# An antibody Fv against a tail assembly chaperone

The surface covered by this antibody was a largely nonpolar helical patch, flanked by loops with exposed backbone, on a tail assembly chaperone E/41/14-like protein from Hyphomicrobiales. All structures and binding outcomes described here were estimated by computation, and none was measured.

Target sequence: MTTVTLSKPISHGDKEITSLTFHEPTVGDLIAGETVGGASKTGQVAATLAAMADIPYPVFKTISARDFIRIDRDTKDLVGNVEQDGTK

Starting Fv: VH: EVQLVESGGGLVQPGGSLRLSCAASGFTSSLNIISWVRQAPGKGLEWVATILEFMDATYYLDSVKGRFTISRDSSKNTLYLQMNSLRAEDTAVYYCAPIVNLYKLYWGQGTLVTVSS VL: DIQMTQSPSSLSASVGDRVTITCKASQNIGNEVAWYQQKPGKAPKTLIYLGSNLETGVPSRFSGSGSGTDFTLTISSLQPEDFATYFCLQAEYLPLTFGQGTKVEIK

Co-folded model of the target and the binder:
Amino acid sequence: MTTVTLSKPISHGDKEITSLTFHEPTVGDLIAGETVGGASKTGQVAATLAAMADIPYPVFKTISARDFIRIDRDTKDLVGNVEQDGTK
Amino acid sequence: EVQLVESGGGLVQPGGSLRLSCAASGFTSSLNIISWVRQAPGKGLEWVATILEFMDATYYLDSVKGRFTISRDSSKNTLYLQMNSLRAEDTAVYYCAPIVNLYKLYWGQGTLVTVSS
Amino acid sequence: DIQMTQSPSSLSASVGDRVTITCKASQNIGNEVAWYQQKPGKAPKTLIYLGSNLETGVPSRFSGSGSGTDFTLTISSLQPEDFATYFCLQAEYLPLTFGQGTKVEIK
Repeated sequence: MTTVTLSKPISHGDKEITSLTFHEPTVGDLIAGETVGGASKTGQVAATLAAMADIPYPVFKTISARDFIRIDRDTKDLVGNVEQDGTK
Repeated sequence: EVQLVESGGGLVQPGGSLRLSCAASGFTSSLNIISWVRQAPGKGLEWVATILEFMDATYYLDSVKGRFTISRDSSKNTLYLQMNSLRAEDTAVYYCAPIVNLYKLYWGQGTLVTVSS
Repeated sequence: DIQMTQSPSSLSASVGDRVTITCKASQNIGNEVAWYQQKPGKAPKTLIYLGSNLETGVPSRFSGSGSGTDFTLTISSLQPEDFATYFCLQAEYLPLTFGQGTKVEIK
């Protein structure tokens, strides 16, 4: 599991979310990302990350672009089973 | 309609290399979870590798890590398995098996790899 | 990794018999089981997906049941074309894992 603190909090209903905790994806999370994220790779990645954090995709979409880039980078170790070389 | 055609199998000596290809049609609009699955003669099915292209992630069976590389050329709708340092235990029919909506695998006809002295 | 333990490894049956094949998962996988039929020299053919859904074109004598860790494929009245090897697949987690297969032979 990976927890990321947001530089700009987001709202889900009455709650303020200041950090997100991401789990390794199930196959269901991956299919949800493919289905919900639209045609773009970025949308599919974002929808998968929302599923991995157990929050609705519309809520996840309100994160700052800076926080999204950090989340994408910091969650790379939750997918795949080979060591990455630290690029991309 | 989804169609899958595996190719690139053959006879190779231990330590050799082969590159398997899987030509797919019907995947023009989706990024899918795509796997290679193998079956040794007279044996059961064994998962080998999976690529999740939109997350830039690959998964490998432990015994093939470092020897096999799964990749995809989405411009050609082609999945590859580069197999290096082949061993006798890698002898099998290799299937290309995407997972699509509804959590089921589609199967091609397979391509035979024989690793023998 | 999730182990799928399939039983029996083989069975002999007559046309018209009711046949049951089981798979046990090493942990809870919801309903994310598929069942496949394979004849010699052929690719696997989907019978059942998501535990109990019948694939298009598969005869209604095939059914799947179970959830959590215990799953069953049933053939209600065995036909001559049903003599084959059957196996389960768990599709909830990566890596995908298969049962070792059940060979159904004519008695």

Residues are numbered sequentially along each chain, and antibody residues are marked heavy or light. At the outset, heavy CDR-H2 spanned the target's Leu30, Val45 and the loop around Asn81, while light CDR-L3 met its Thr26 and Val27. Each design made one replacement in the current lead, initially the starting Fv.

## 1. Heavy Ala57→His

Heavy Ala57→His yielded a far looser predicted binder. The alanine, in CDR-H2, had rested against target Val79, whereas the histidine design could not be placed reliably on the target. A larger, polar ring probably did not fit where a methyl group had sat.

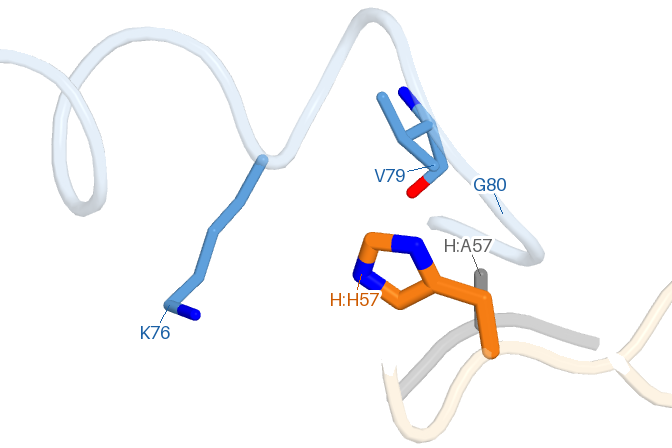
Heavy Ala57→His near target Lys76, Val79 and Gly80, with the old side chain gray, the new one orange and target residues blue. The close-ups each come from a single predicted structure, whose polar contacts are dashed; some don't hold up in repeat predictions, and the text doesn't count them.

## 2. Heavy Ile33→Tyr

Predicted binding deteriorated after heavy Ile33→Tyr. This CDR-H1 isoleucine had made a hydrophobic contact with target Leu30, and with tyrosine the binding geometry became uncertain. One plausible cost was bringing a hydroxyl into nonpolar surroundings without a hydrogen-bond partner.

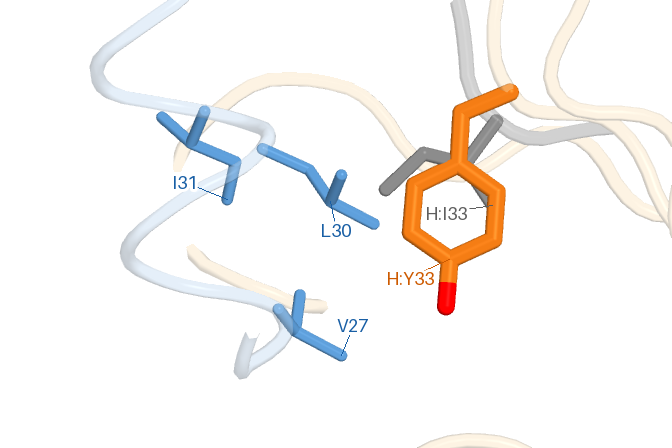
Heavy Ile33→Tyr with target Val27, Leu30 and Ile31.

## 3. Heavy Leu52→Trp

Set against the current lead, the heavy Leu52→Trp design was predicted to bind less well. The leucine had met target Leu30 from CDR-H2, but tryptophan gave no dependable model of the complex. The indole may have been too bulky for that space.

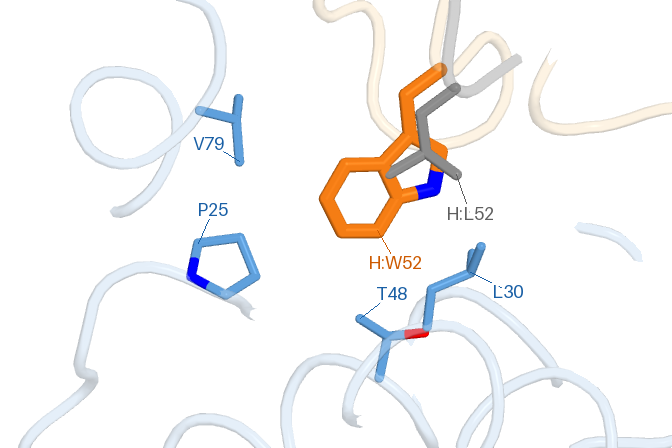
Heavy Leu52→Trp with target Pro25, Leu30, Thr48 and Val79.

## 4. Light Tyr93→Arg

Light Tyr93→Arg was a probable improvement in binding and became the current lead. Both side chains lay against target Thr26 from CDR-L3, so the contacts alone did not explain the gain. Arginine's positive charge may have complemented the nearby target Glu24, although no salt bridge was seen.

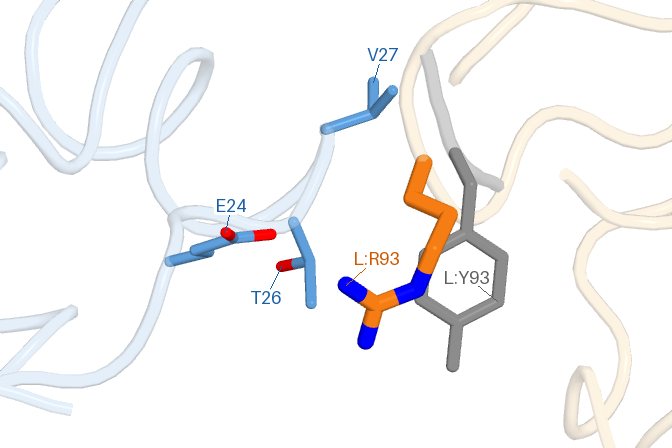
Light Tyr93→Arg with target Glu24, Thr26 and Val27.

## 5. Heavy Lys104→Phe

Carrying heavy Lys104→Phe, the antibody was expected to bind like the current lead. Neither residue at this CDR-H3 position engaged the target consistently, which probably made the change of chemistry unimportant. Elsewhere, heavy Asn32 gained a hydrogen bond to target Glu34, and light Leu94 left target Val27. The replacement was not kept.

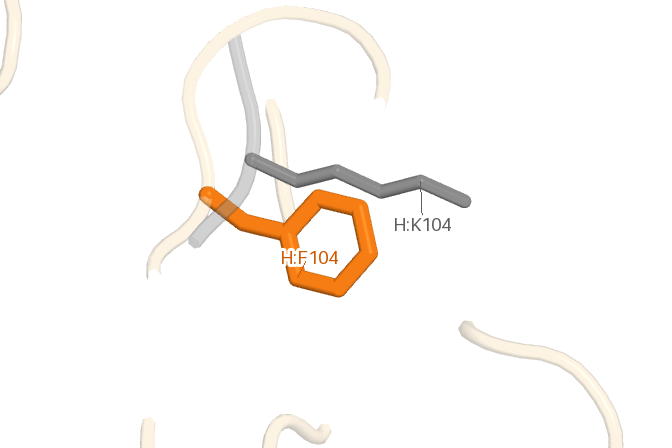
Heavy Lys104→Phe, with no target residue near enough to be drawn.

## 6. Light Glu92→Tyr

Light Glu92→Tyr strengthened predicted binding and was carried forward. The glutamate, in CDR-L3, had offered only a main-chain hydrogen bond to the backbone of target Val27. Tyrosine preserved it and added side-chain packing against target Thr26, a likely source of the gain.

Light Arg93 also acquired a hydrogen bond to the backbone of target Glu24, and heavy Phe54 reached target Leu30, while light Leu94 lost touch with target Val27.

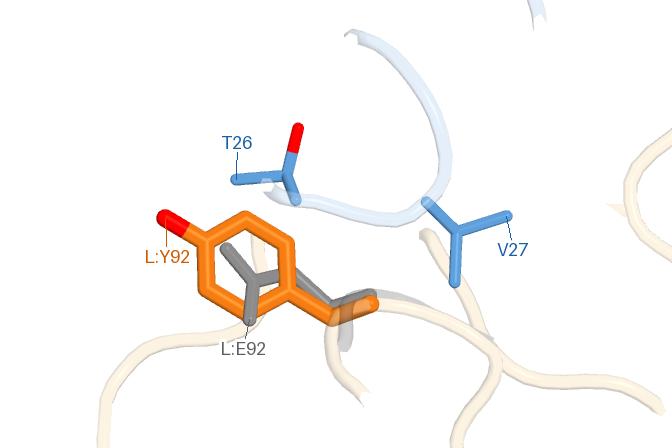
Light Glu92→Tyr with target Thr26 and Val27.

## 7. Light Arg93→Pro

Applied to the new lead, light Arg93→Pro gave a much looser predicted binder. Arginine had bonded to the backbone of target Glu24 and leaned on Thr26; with proline, no convincing arrangement emerged. Proline cannot donate a hydrogen bond, and its rigid ring may also have distorted CDR-L3 beside the backbone link to target Val27.

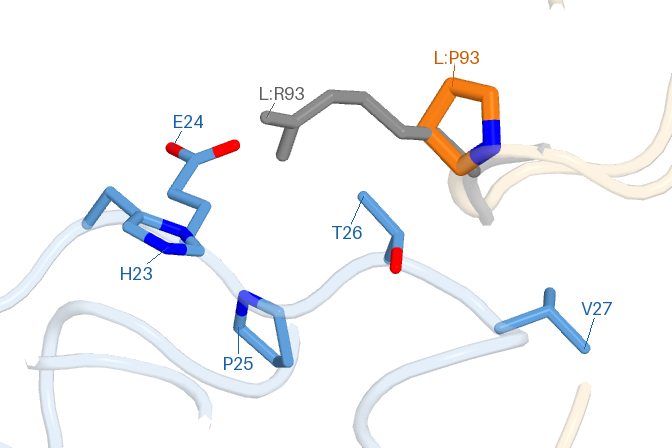
Light Arg93→Pro with target His23, Glu24, Pro25, Thr26 and Val27.

## 8. Heavy Thr58→Pro

After heavy Thr58→Pro, computed binding declined. The main-chain hydrogen bond from this position to target Asn81 survived, but heavy Phe54 no longer met target Leu30. Proline's restricted backbone may have shifted CDR-H2 enough to disturb packing farther along the loop.

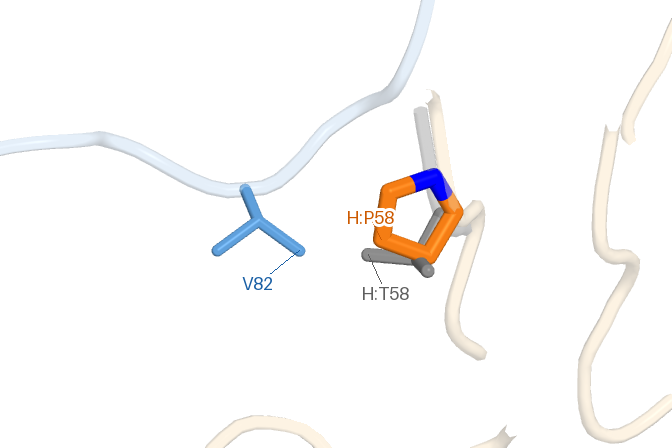
Heavy Thr58→Pro with target Val82.

## 9. Light Ala91→Tyr

The light Ala91→Tyr design was inferior to the current lead in predicted binding. Despite its size, tyrosine only grazed target Val27 from CDR-L3, as alanine had. Heavy Asn32 gained a hydrogen bond to target Glu34, heavy Phe54 met the same residue, and light Leu94 returned to target Val27. These additions left the decline unexplained, and showed that extra contacts need not mean a better design.

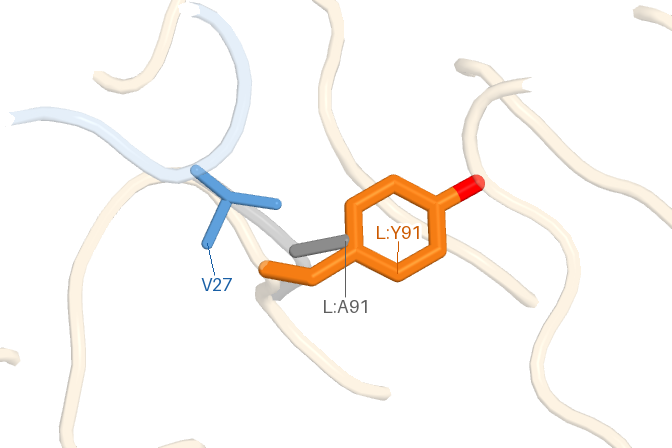
Light Ala91→Tyr with target Val27.

## 10. Light Tyr92→Ile

Light Tyr92→Ile was a probable impairment of binding. Isoleucine retained the contact with target Thr26 and the backbone bond to Val27, but neighboring light Arg93 lost its own packing on Thr26. Heavy Asn32 bonded to target Glu34 and light Leu94 regained target Val27, without making up the difference. A branched side chain perhaps supported this part of CDR-L3 less well than a flat ring.

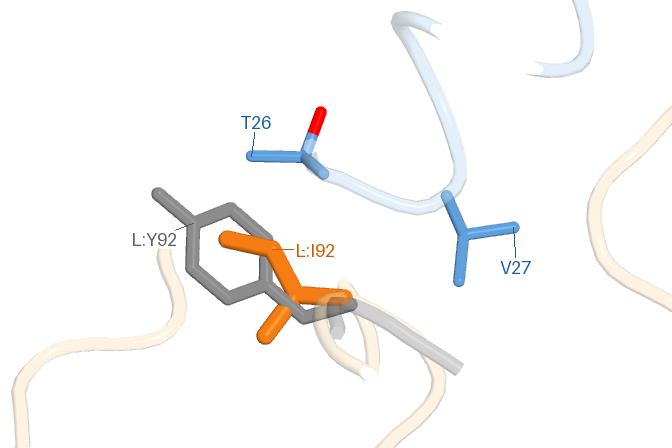
Light Tyr92→Ile with target Thr26 and Val27.

## 11. Heavy Leu52→Val

With heavy Leu52→Val, the antibody was predicted to bind better, and this design became the current lead. The shorter side chain still reached target Leu30. Around it, heavy Ile33 gained target Ile31, heavy Phe54 gained target Gly33, and heavy Asn32 formed a hydrogen bond to target Glu34. Taken with the tryptophan result, this suggested a tight space where less bulk let the loops settle closer to the helix.

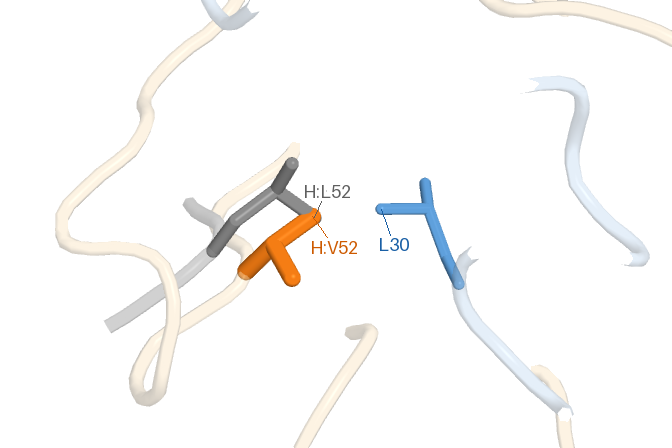
Heavy Leu52→Val with target Leu30.

## 12. Heavy Leu31→Lys

Heavy Leu31→Lys left predicted binding essentially unchanged and was not adopted. Leucine and lysine alike only brushed target Glu34 from CDR-H1. Opposite charges might have paired, but no salt bridge appeared, perhaps because the position was too peripheral.

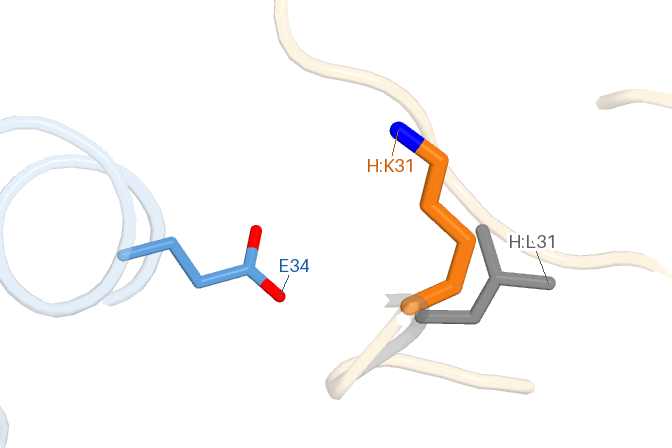
Heavy Leu31→Lys with target Glu34.

## 13. Heavy Ile33→Phe

Heavy Ile33→Phe produced a binder computed to be equivalent to the current lead, so isoleucine stayed. Phenylalanine kept the contacts with target Leu30 and Ile31 and extended to Val27, which light Leu94 did not touch in this design.

Tolerance of this ring suggested that tyrosine's hydroxyl had been the earlier problem. However, tyrosine had been tested beside heavy Leu52, and the smaller Val52 might have made more room.

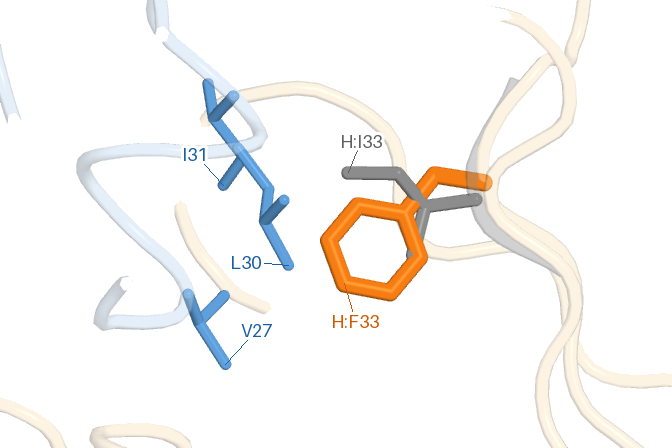
Heavy Ile33→Phe with target Val27, Leu30 and Ile31.

## 14. Light Tyr92→Phe

Predicted binding remained comparable after light Tyr92→Phe, and tyrosine was retained. Phenylalanine reproduced both the packing against target Thr26 and the backbone bond to Val27. Since glutamate and isoleucine had each fared worse than tyrosine, the aromatic ring appeared to be the useful feature and the hydroxyl dispensable.

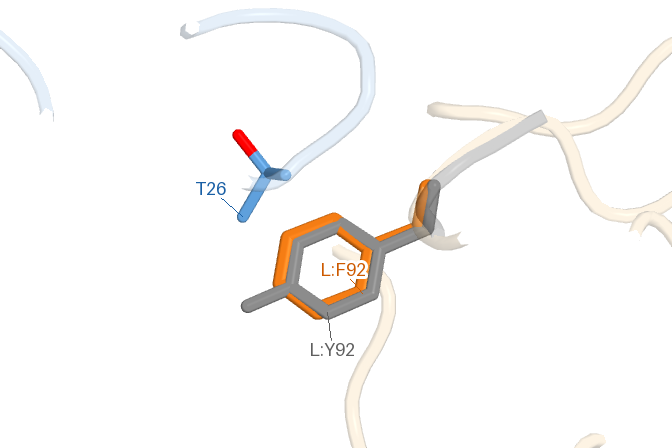
Light Tyr92→Phe with target Thr26.

## 15. Heavy Ser29→Met

The heavy Ser29→Met design was about level with the current lead in modelled binding and was set aside. Neither serine nor the longer methionine made lasting contact with the target from this CDR-H1 position, so the added hydrophobic surface apparently went unused.

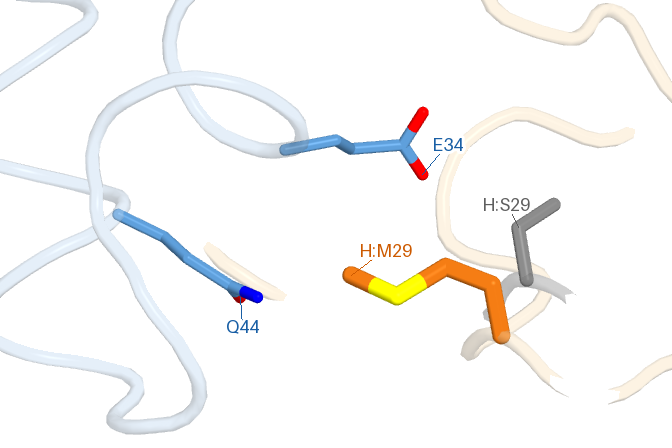
Heavy Ser29→Met with target Glu34 and Gln44.

## 16. Heavy Tyr103→Lys

Heavy Tyr103→Lys was predicted to make little difference to binding, and the lead stood. The CDR-H3 tyrosine had covered target Val27, Gly28 and Ile31, whereas lysine met only Ile31, presumably through its aliphatic stem. The contacts did not reveal why that loss cost so little.

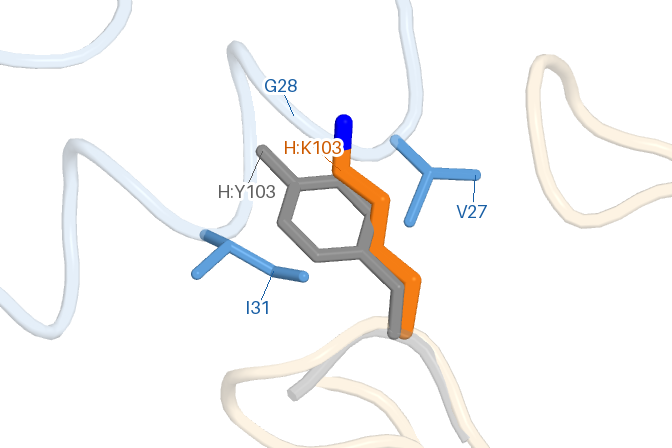
Heavy Tyr103→Lys with target Val27, Gly28 and Ile31.

## The resulting antibody

The best design combined light Tyr93→Arg, light Glu92→Tyr and heavy Leu52→Val. It was predicted to bind far better than the starting Fv, with a confidently modelled interface.

Final Fv: VH: EVQLVESGGGLVQPGGSLRLSCAASGFTSSLNIISWVRQAPGKGLEWVATIVEFMDATYYLDSVKGRFTISRDSSKNTLYLQMNSLRAEDTAVYYCAPIVNLYKLYWGQGTLVTVSS VL: DIQMTQSPSSLSASVGDRVTITCKASQNIGNEVAWYQQKPGKAPKTLIYLGSNLETGVPSRFSGSGSGTDFTLTISSLQPEDFATYFCLQAYRLPLTFGQGTKVEIK

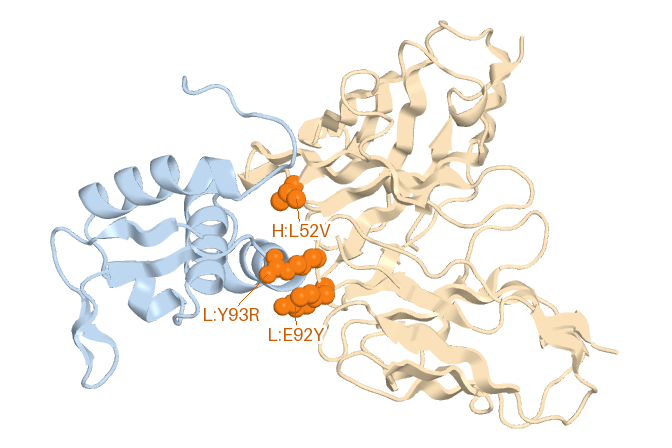
The final complex, with the target pale blue, the antibody pale orange and side chains that differ from the start as orange spheres.

## What the target asked of a binder

Around target Leu30 and Ile31, the predictions favored closely fitting nonpolar side chains: a compact valine at heavy 52, and isoleucine or phenylalanine at heavy 33. At target Glu24 to Val27, they favored an aromatic ring at light 92 and arginine at light 93, combining packing on Thr26 with hydrogen bonds to the target backbone.

Other contacts persisted from start to finish but were not tested by replacement. Heavy Phe54 and Met55 covered target Val45, heavy Asp56 formed a salt bridge with target Lys41, and heavy Tyr59, Tyr60 and Lys65 held the target loop from Val79 to Val82.

The replacements tried at heavy 29, 31, 103 and 104 offered no clear benefit. The predictions argued against enlarging the alanines at heavy 57 and light 91, and against tryptophan at heavy 52, tyrosine at heavy 33 and isoleucine at light 92. They also disfavored proline at heavy 58 and light 93, where the antibody's loops ran against the target's backbone.